User: The site on this plasmid stabilization system protein from Cyanophyceae mixes oily side chains with exposed acids and amides. How can a nanobody cover the former without leaving the latter short of polar partners?
Target sequence: MAKNIVFTPEAEDDSDQGYFWYESKKIGLGREFLTAVDACLQRISRNPRIYQTIYKDYRRAVVRRFPYSILYEETTTEVIVYAVFNSRQDPDKWRDRLQ
Starting nanobody: QVQLVESGGGLVQAGGSLRLSCAASGRTFRIWAMGWFRQAPGKERESVAAIRWLTGDTHYADSVKGRFTISRDNSKNTVYLQMNSLKPEDTAVYYCAANNVNLTLDESYYHYWGQGTQVTVSS

Structure prediction before any mutation:
């Protein structure tokens, strides 16, 4: 059974910033970015363990088409998303979110 | 940051149909799912239907399956609830809600709420 996704406030801000960045480059590209993020979240929701852990119980999923990754953790009831970050330009951002 | 406004409520005879609309404005890119909820006098609010904004996937409460249809129009930032074969038990204030999480009927995940629109089904 698919698990519900919960964003931290910081992860919500990440998603907003990604949307604005791509939308500023081309009208409609921000929506394409969010669609790719959503597709990644659906894969995680259906199988939270599909991506290997990168540190303790935290996992990093790869967003298709965009150089972004999702930092998340599965709990008993939910999947918590801690970051949606550009893994090419800011590969270590996930460490800041584990504090 | 997201405003939701419901419309289309009213009085209808049992067996009739009604179409509710919910227009979203503001930071609509934050909307990943929308839902309809309802509250009858003296009862707790209950889920009716939800739709995933980006894919169109839907989920319905058992009490409305086959009678109600949720849909969306991306160009108008609007979600609809087509209600057919209405019963007196469907009488309630209907609320539109939105969230930035996956498709769910659990109202605790919904962060944005409209003011509600009254639907009254007479026998």
């Amino acid at each position: 059974m698919a698990k519900n996704i919960v964003f931290t406030p910081e992860a919500e801000d990440d998603s907003d910033q990604g949307y604005f960045w791509y939308e500023s480059k081309k009208i409609g590209l921000g929506r394409e970015f969010l669609t790719a993020v959503d597709a990644c979240l659906q894969r995680i929701s259906r199988n939270p363990r599909i991506y290997q852990t990168i540190y303790k119980d935290y996992r990093r999923a790869v967003v298709r088409r965009f150089p972004y990754s999702i930092l998340y953790e599965e709990t008993t009831t939910e999947v918590i998303v801690y970051a949606v970050f550009n893994s090419r330009q800011d590969p270590d951002k996930w460490r800041d979110r584990l504090q | 940051q997201v405003q939701l406004v419901e419309s289309g409520g009213g009085l209808v005879q049992a067996g009739g149909s009604l179409r509710l609309s919910c227009a979203a404005s503001g930071r609509t890119f934050r909307i990943w799912a929308m839902g309809w909820f309802r509250q009858a006098p003296g009862k707790e609010r209950e889920s009716v239907a939800a739709i995933r904004w980006l894919t169109g996937d839907t989920h319905y409460a058992d009490s409305v399956k086959g009678r109600f249809t949720i849909s969306r129009d991306n160009s108008k930032n609007t979600v609809y609830l087509q209600m057919n074969s209405l019963k007196p038990e469907d009488t309630a204030v209907y609320y539109c809600a939105a969230n930035n999480v996956n498709l769910t009927l659990d109202e605790s995940y919904y962060h944005y709420w409209g003011q509600g629109t009254q639907v009254t089904v007479s026998s």

Expert: It has to match the surface patch by patch. The target presents helical residues such as D16, Y19, F20, L34, D38 and Q42, a strand carrying I5, V6 and F7, and the loop residues N4 and E78. All structures here, and all verdicts on whether binding rises, falls or holds, are computed rather than measured. Numbering is sequential along each chain, without an antibody scheme.

User: Each round mutates the nanobody's current lead, initially the starting design. Gain, loss or no change from Y109->N?

Expert: A predicted loss. The binder's Y109, in CDR3, lies against target N4, V6 and E78 and hydrogen-bonds to E78. With asparagine, the model cannot place the binder reliably. The shorter side chain probably cannot span that distance.

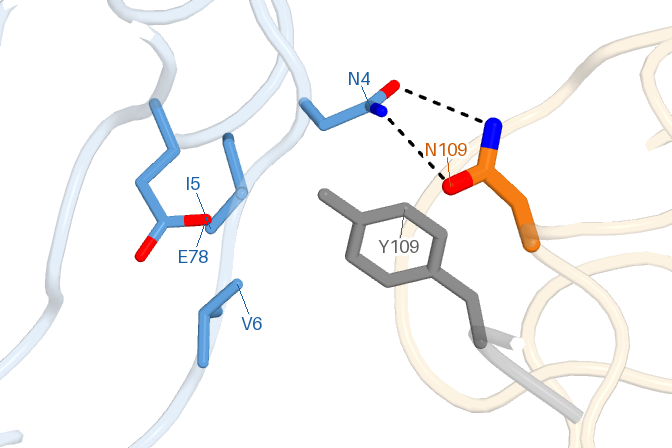
Y109->N beside target N4, I5, V6 and E78, with the old side chain gray, the new one orange and target residues blue. These views use one predicted model apiece and draw its polar contacts as dashes; the text follows the consensus of the predictions, so the two can differ.

User: If the current lead acquires Y109->F, which way does binding move?

Expert: Downward, the prediction says, and the binding mode again becomes uncertain. Phenylalanine keeps the ring and lacks only the hydroxyl, which suggests that the hydrogen bond to target E78 matters.

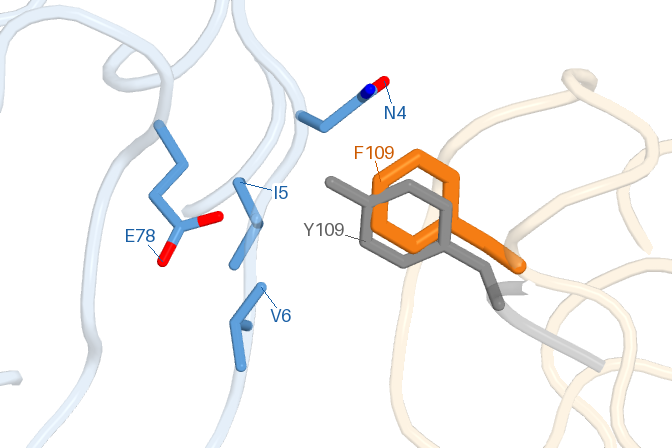
Y109->F beside target N4, I5, V6 and E78.

User: Is the Y109->L variant better, worse or the same?

Expert: Worse, as modelled. Leucine still touches target N4 but gives up V6 and E78. A purely oily side chain has nothing to offer a carboxylate, so tyrosine stays.

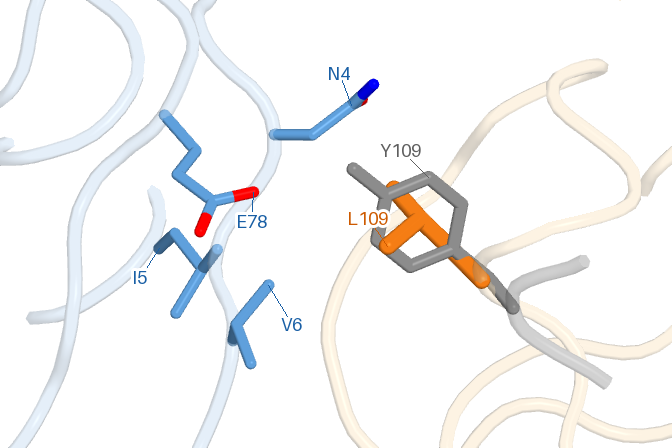
Y109->L with target N4, I5, V6 and E78.

User: How does L54->F change affinity?

Expert: It is predicted to raise it. In CDR2, the binder's L54 rests only against target D38, while phenylalanine also covers L34 and T35. Binder Y109 gains a hydrogen bond to target N4 as well. Broader coverage of the helix may explain the gain here, and F54 joins the current lead.

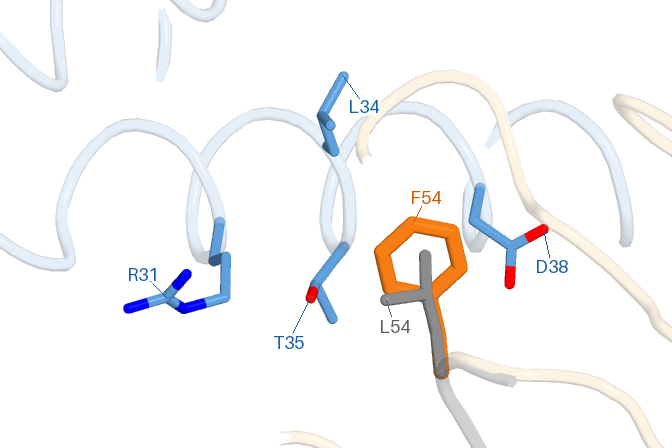
L54->F near target R31, L34, T35 and D38.

User: Is a variant with F29->M and F54->R a stronger or weaker binder?

Expert: Much weaker, by prediction. The binder's F29, in CDR1, nestles against target D16, Y19 and F20, while its F54 covers L34, T35 and D38. With both rings replaced by flexible chains, no dependable complex emerges. Neither mutation can be blamed separately, and neither is kept.

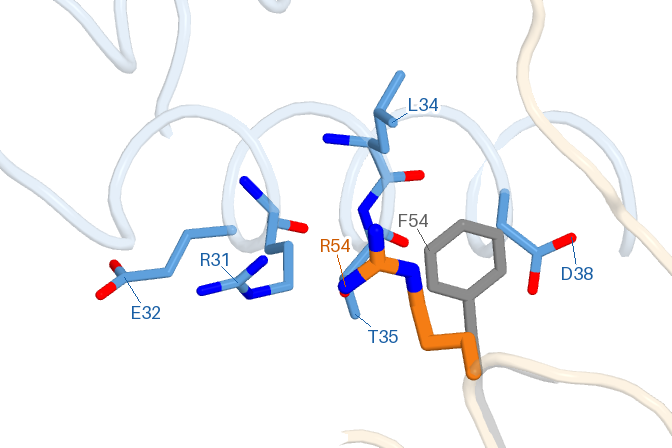
F54->R, with the variant laid onto the earlier design's pose, near target R31, E32, L34, T35 and D38.

User: Gain, loss or no change from R30->M?

Expert: A computed loss. The binder's R30, in CDR1, forms salt bridges with an acidic cluster on the target: E12, D13 and D16. Methionine is long but uncharged, and only grazes E12 and D16. The hydrogen bond from binder Y109 to target N4 also disappears.

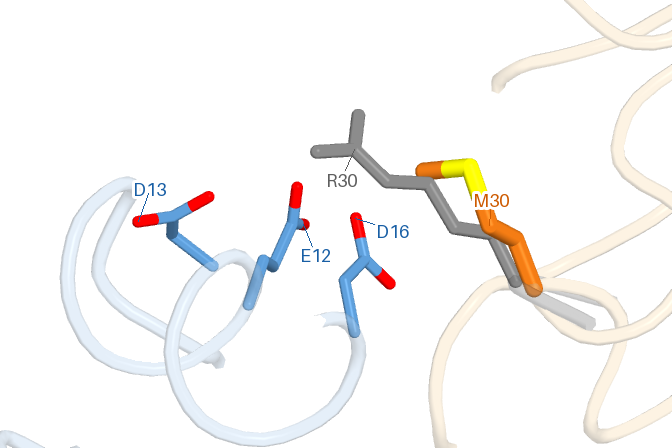
R30->M facing target E12, D13 and D16.

User: Suppose the current lead takes R30->L. Where does binding go?

Expert: Sharply downward, in the model. The salt bridges give way to a faint touch on target D16, and a new hydrogen bond from binder N102 to target N4 does not compensate. Both replacements suggest that this cluster wants a positive charge.

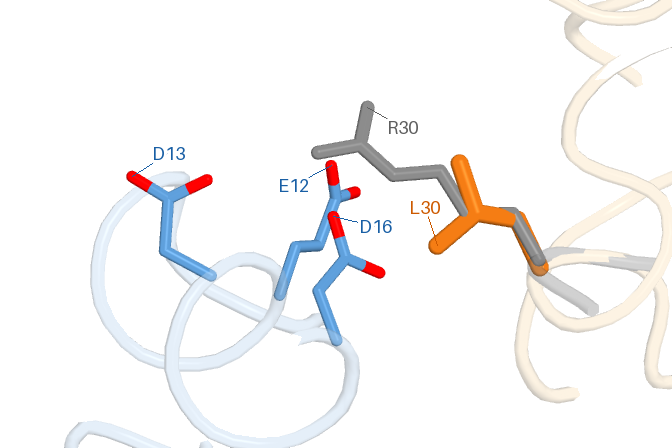
R30->L facing target E12, D13 and D16.

User: Is Y109->H better, worse or the same?

Expert: Predicted to be worse. In the current lead, binder Y109 hydrogen-bonds to target N4 and E78. Histidine preserves the bond and the packing with N4 but loses E78. Every replacement tried here fits the idea that tyrosine's length and hydroxyl are needed together to reach that acid.

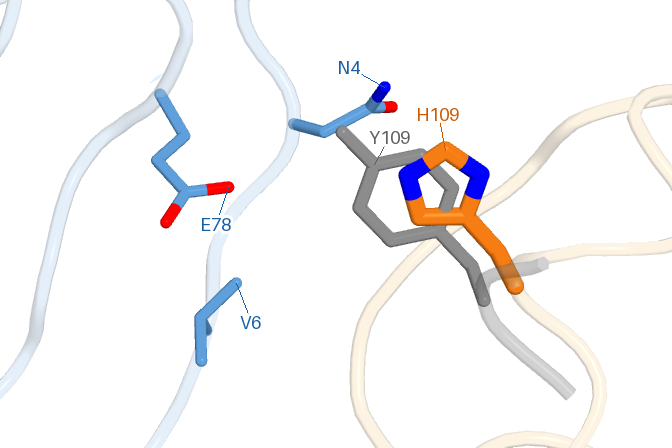
Y109->H beside target N4, V6 and E78.

User: What does W32->L do to affinity?

Expert: It is expected to lower it greatly. The binder's W32, in CDR1, spreads across target L34, V37, D38 and L41. With leucine, the model finds no convincing placement for the binder. Hydrophobicity alone seems insufficient without the indole's broad face.

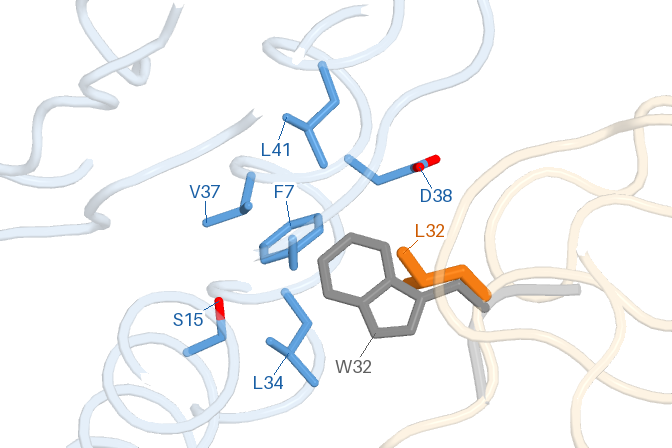
W32->L among target F7, S15, L34, V37, D38 and L41.

User: Stronger or weaker with R27->A?

Expert: Neither, as the prediction is about on par. The binder's R27, in CDR1, only brushes target D16, and alanine makes no lasting contact. Binder R30 loses its salt bridge to target D13 at no evident cost, so that pairing may be dispensable. The current lead keeps R27.

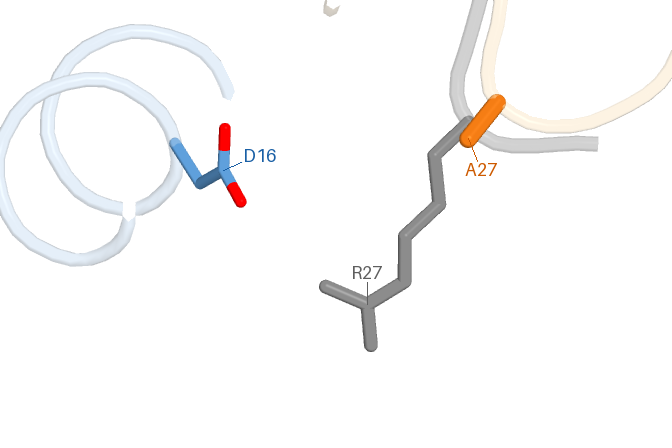
R27->A near target D16.

User: Gain, loss or no change from R52->L?

Expert: A large predicted loss. The binder's R52, in CDR2, forms a salt bridge with target D38 and lies along Q42, hydrogen-bonding to it. Leucine can supply neither polar interaction, which may be why the modelled complex becomes unreliable.

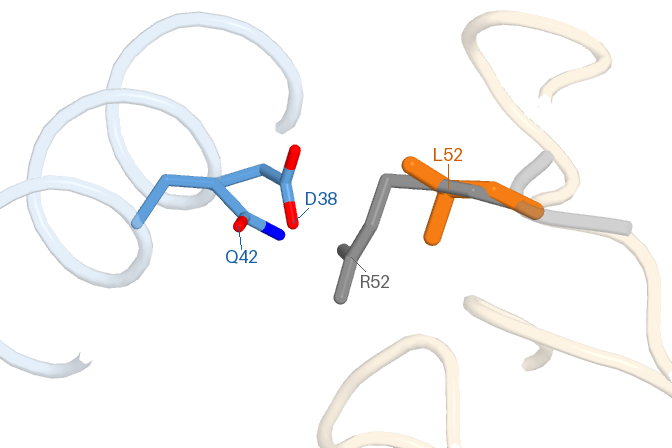
R52->L beside target D38 and Q42.

User: If the current lead acquires W32->Y and V101->F, which way does binding move?

Expert: Downward, computationally. Of the target residues under tryptophan, tyrosine retains only D38, losing L34, V37 and L41. In CDR3, binder F101 keeps valine's contacts with target I5 and F7 and adds E12. Binder F29 picks up target L34, while binder R30 lets go of D13. Uncovering the oily helix face is a plausible cause, but the mutations are not separated.

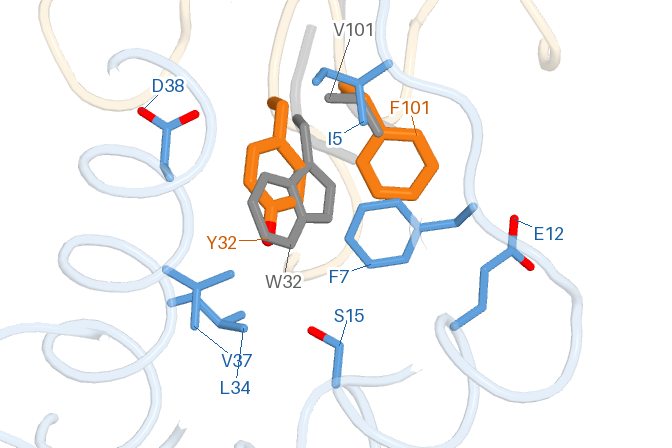
W32->Y and V101->F with target I5, F7, E12, S15, L34, V37 and D38.

User: Is the F29->K variant better, worse or the same?

Expert: Far worse, the model indicates, with no trustworthy binding mode. Lysine might seem a partner for target D16, but the binder's F29 also lies against Y19 and F20. A flexible, charged chain is probably a poor substitute beside those rings.

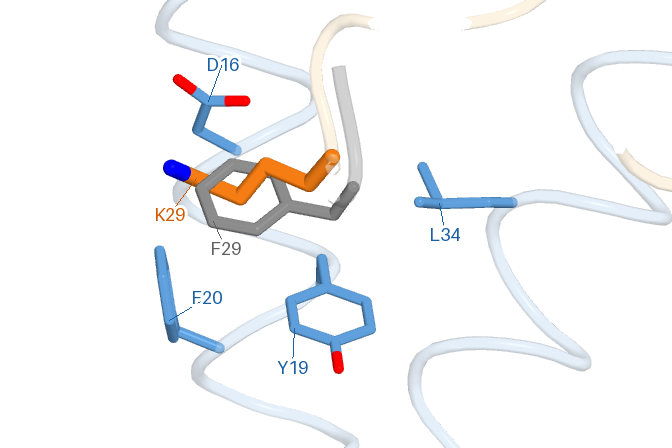
F29->K near target D16, Y19, F20 and L34.

User: How does W32->H affect affinity?

Expert: It lowers the predicted affinity. Histidine touches target D38 and hydrogen-bonds to it, but leaves L34, V37 and L41. Binder F29 gains target L34, while the links from binder R30 to target D13 and binder Y109 to target N4 vanish. The new hydrogen bond apparently cannot repay the loss of a large ring.

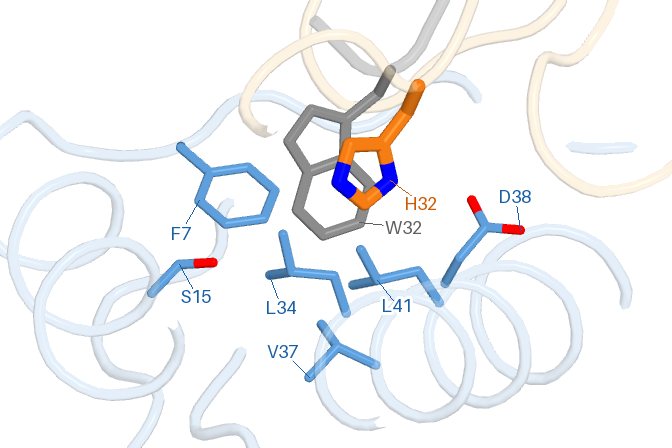
W32->H among target F7, S15, L34, V37, D38 and L41.

User: Does R52->E give a stronger or weaker binder?

Expert: A much weaker one is predicted, and its position on the target is uncertain. Glutamate would put a negative charge where arginine pairs with target D38 and bonds to Q42. Repulsion is plausible, though neutral leucine also fares badly, so losing arginine may be enough.

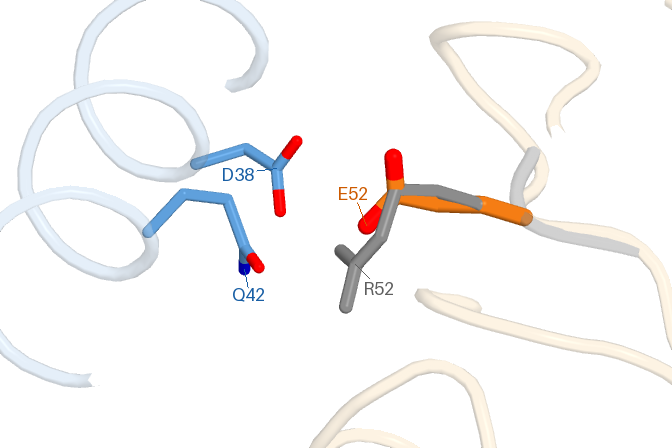
R52->E, with the variant laid onto the earlier design's pose, beside target D38 and Q42.

User: Gain, loss or no change from W53->L?

Expert: A predicted gain. Neither tryptophan nor leucine at this CDR2 position holds a contact with the target, and binder Y109 even loses its hydrogen bond to target N4. The contacts do not explain the result. L53 enters the current lead alongside F54.

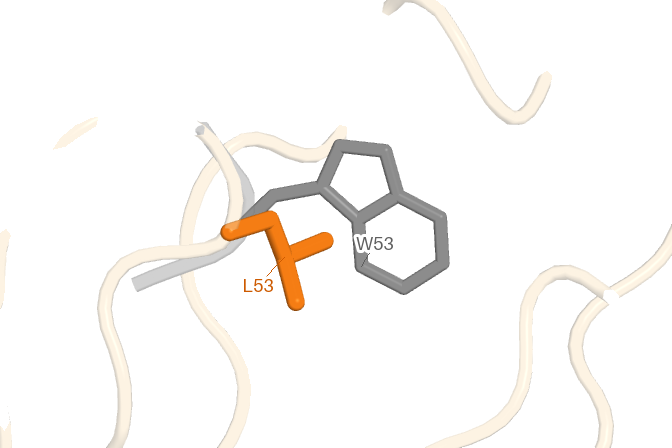
W53->L, with no target residue close enough to be drawn.

User: With F29->I and D57->W added, where does binding go?

Expert: Downward, according to the prediction. Isoleucine touches the same target residues as phenylalanine: D16, Y19 and F20. In CDR2, binder D57 only skims target R46, whereas tryptophan rests against it. Binder R27 also gains a salt bridge to target D16. These contacts do not account for the decline or show which mutation causes it, and both are dropped.

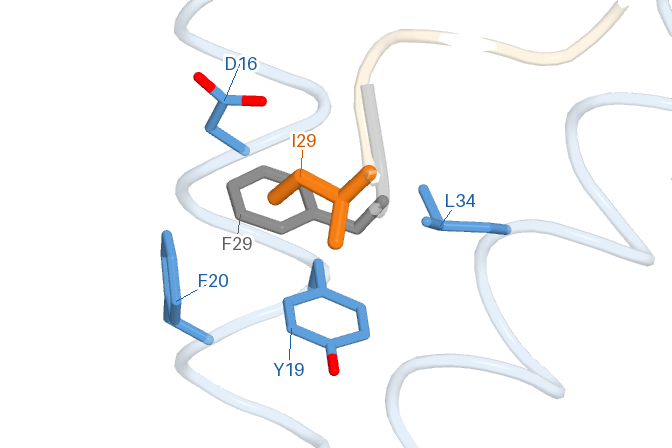
F29->I near target D16, Y19, F20 and L34.

User: Is a variant with F54->S and N100->F better, worse or the same?

Expert: Better, as computed, and both mutations are kept. Binder F54 covers target R31, L34, T35 and D38, whereas serine simply hydrogen-bonds to D38. In CDR3, binder N100 hardly reaches target F7 and E12, whereas phenylalanine settles against F7. Binder W32 shifts its contacts from target V37 and L41 to R31 and T35, perhaps taking over surface that F54 vacates. An acid gains a hydroxyl partner and a ring gains an aromatic neighbor, but neither mutation can take the credit alone.

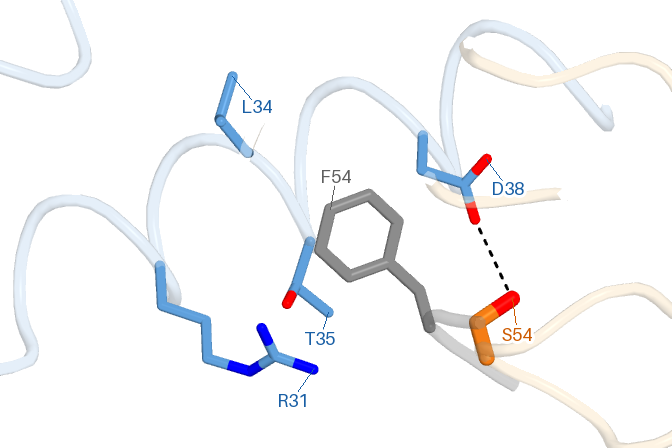
F54->S near target R31, L34, T35 and D38.

User: Which design comes out best overall?

Expert: The one carrying W53->L, L54->S (by way of phenylalanine) and N100->F. It is predicted to bind far better than the start, with a confidently modelled interface.
Final nanobody: QVQLVESGGGLVQAGGSLRLSCAASGRTFRIWAMGWFRQAPGKERESVAAIRLSTGDTHYADSVKGRFTISRDNSKNTVYLQMNSLKPEDTAVYYCAANFVNLTLDESYYHYWGQGTQVTVSS

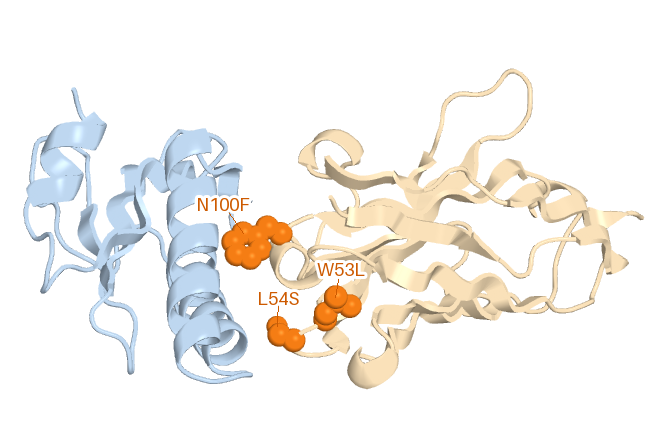
The whole final complex, with the target pale blue, the binder pale orange and side chains that differ from the start as orange spheres.

User: What does this target want from a binder?

Expert: The predictions favor large rings against its helices: binder F29 on target Y19 and F20, and binder W32 across target R31, L34, T35 and D38. Around them, they favor long polar side chains. Binder R30 pairs with target D16, and binder Y109 reaches target E78 with its hydroxyl. Binder R52 hydrogen-bonds to target Q42 and resists both replacements tried, although its D38 salt bridge is absent from the final model.

Along the target's strand, the best design sets binder F100 against F7 and binder V101 against I5 and nearby L41, while binder N102 hydrogen-bonds to the I5 backbone. Binder position 54 allows more than one solution: phenylalanine improves on leucine, and serine does better still when accompanied by F100. Leucine is favored over tryptophan at binder position 53, for reasons the contacts leave open.

The predictions argue against shrinking the binder's W32, putting lysine at 29, stripping the positive charge from 30 or 52, or trading Y109 for a side chain that cannot bond to target E78.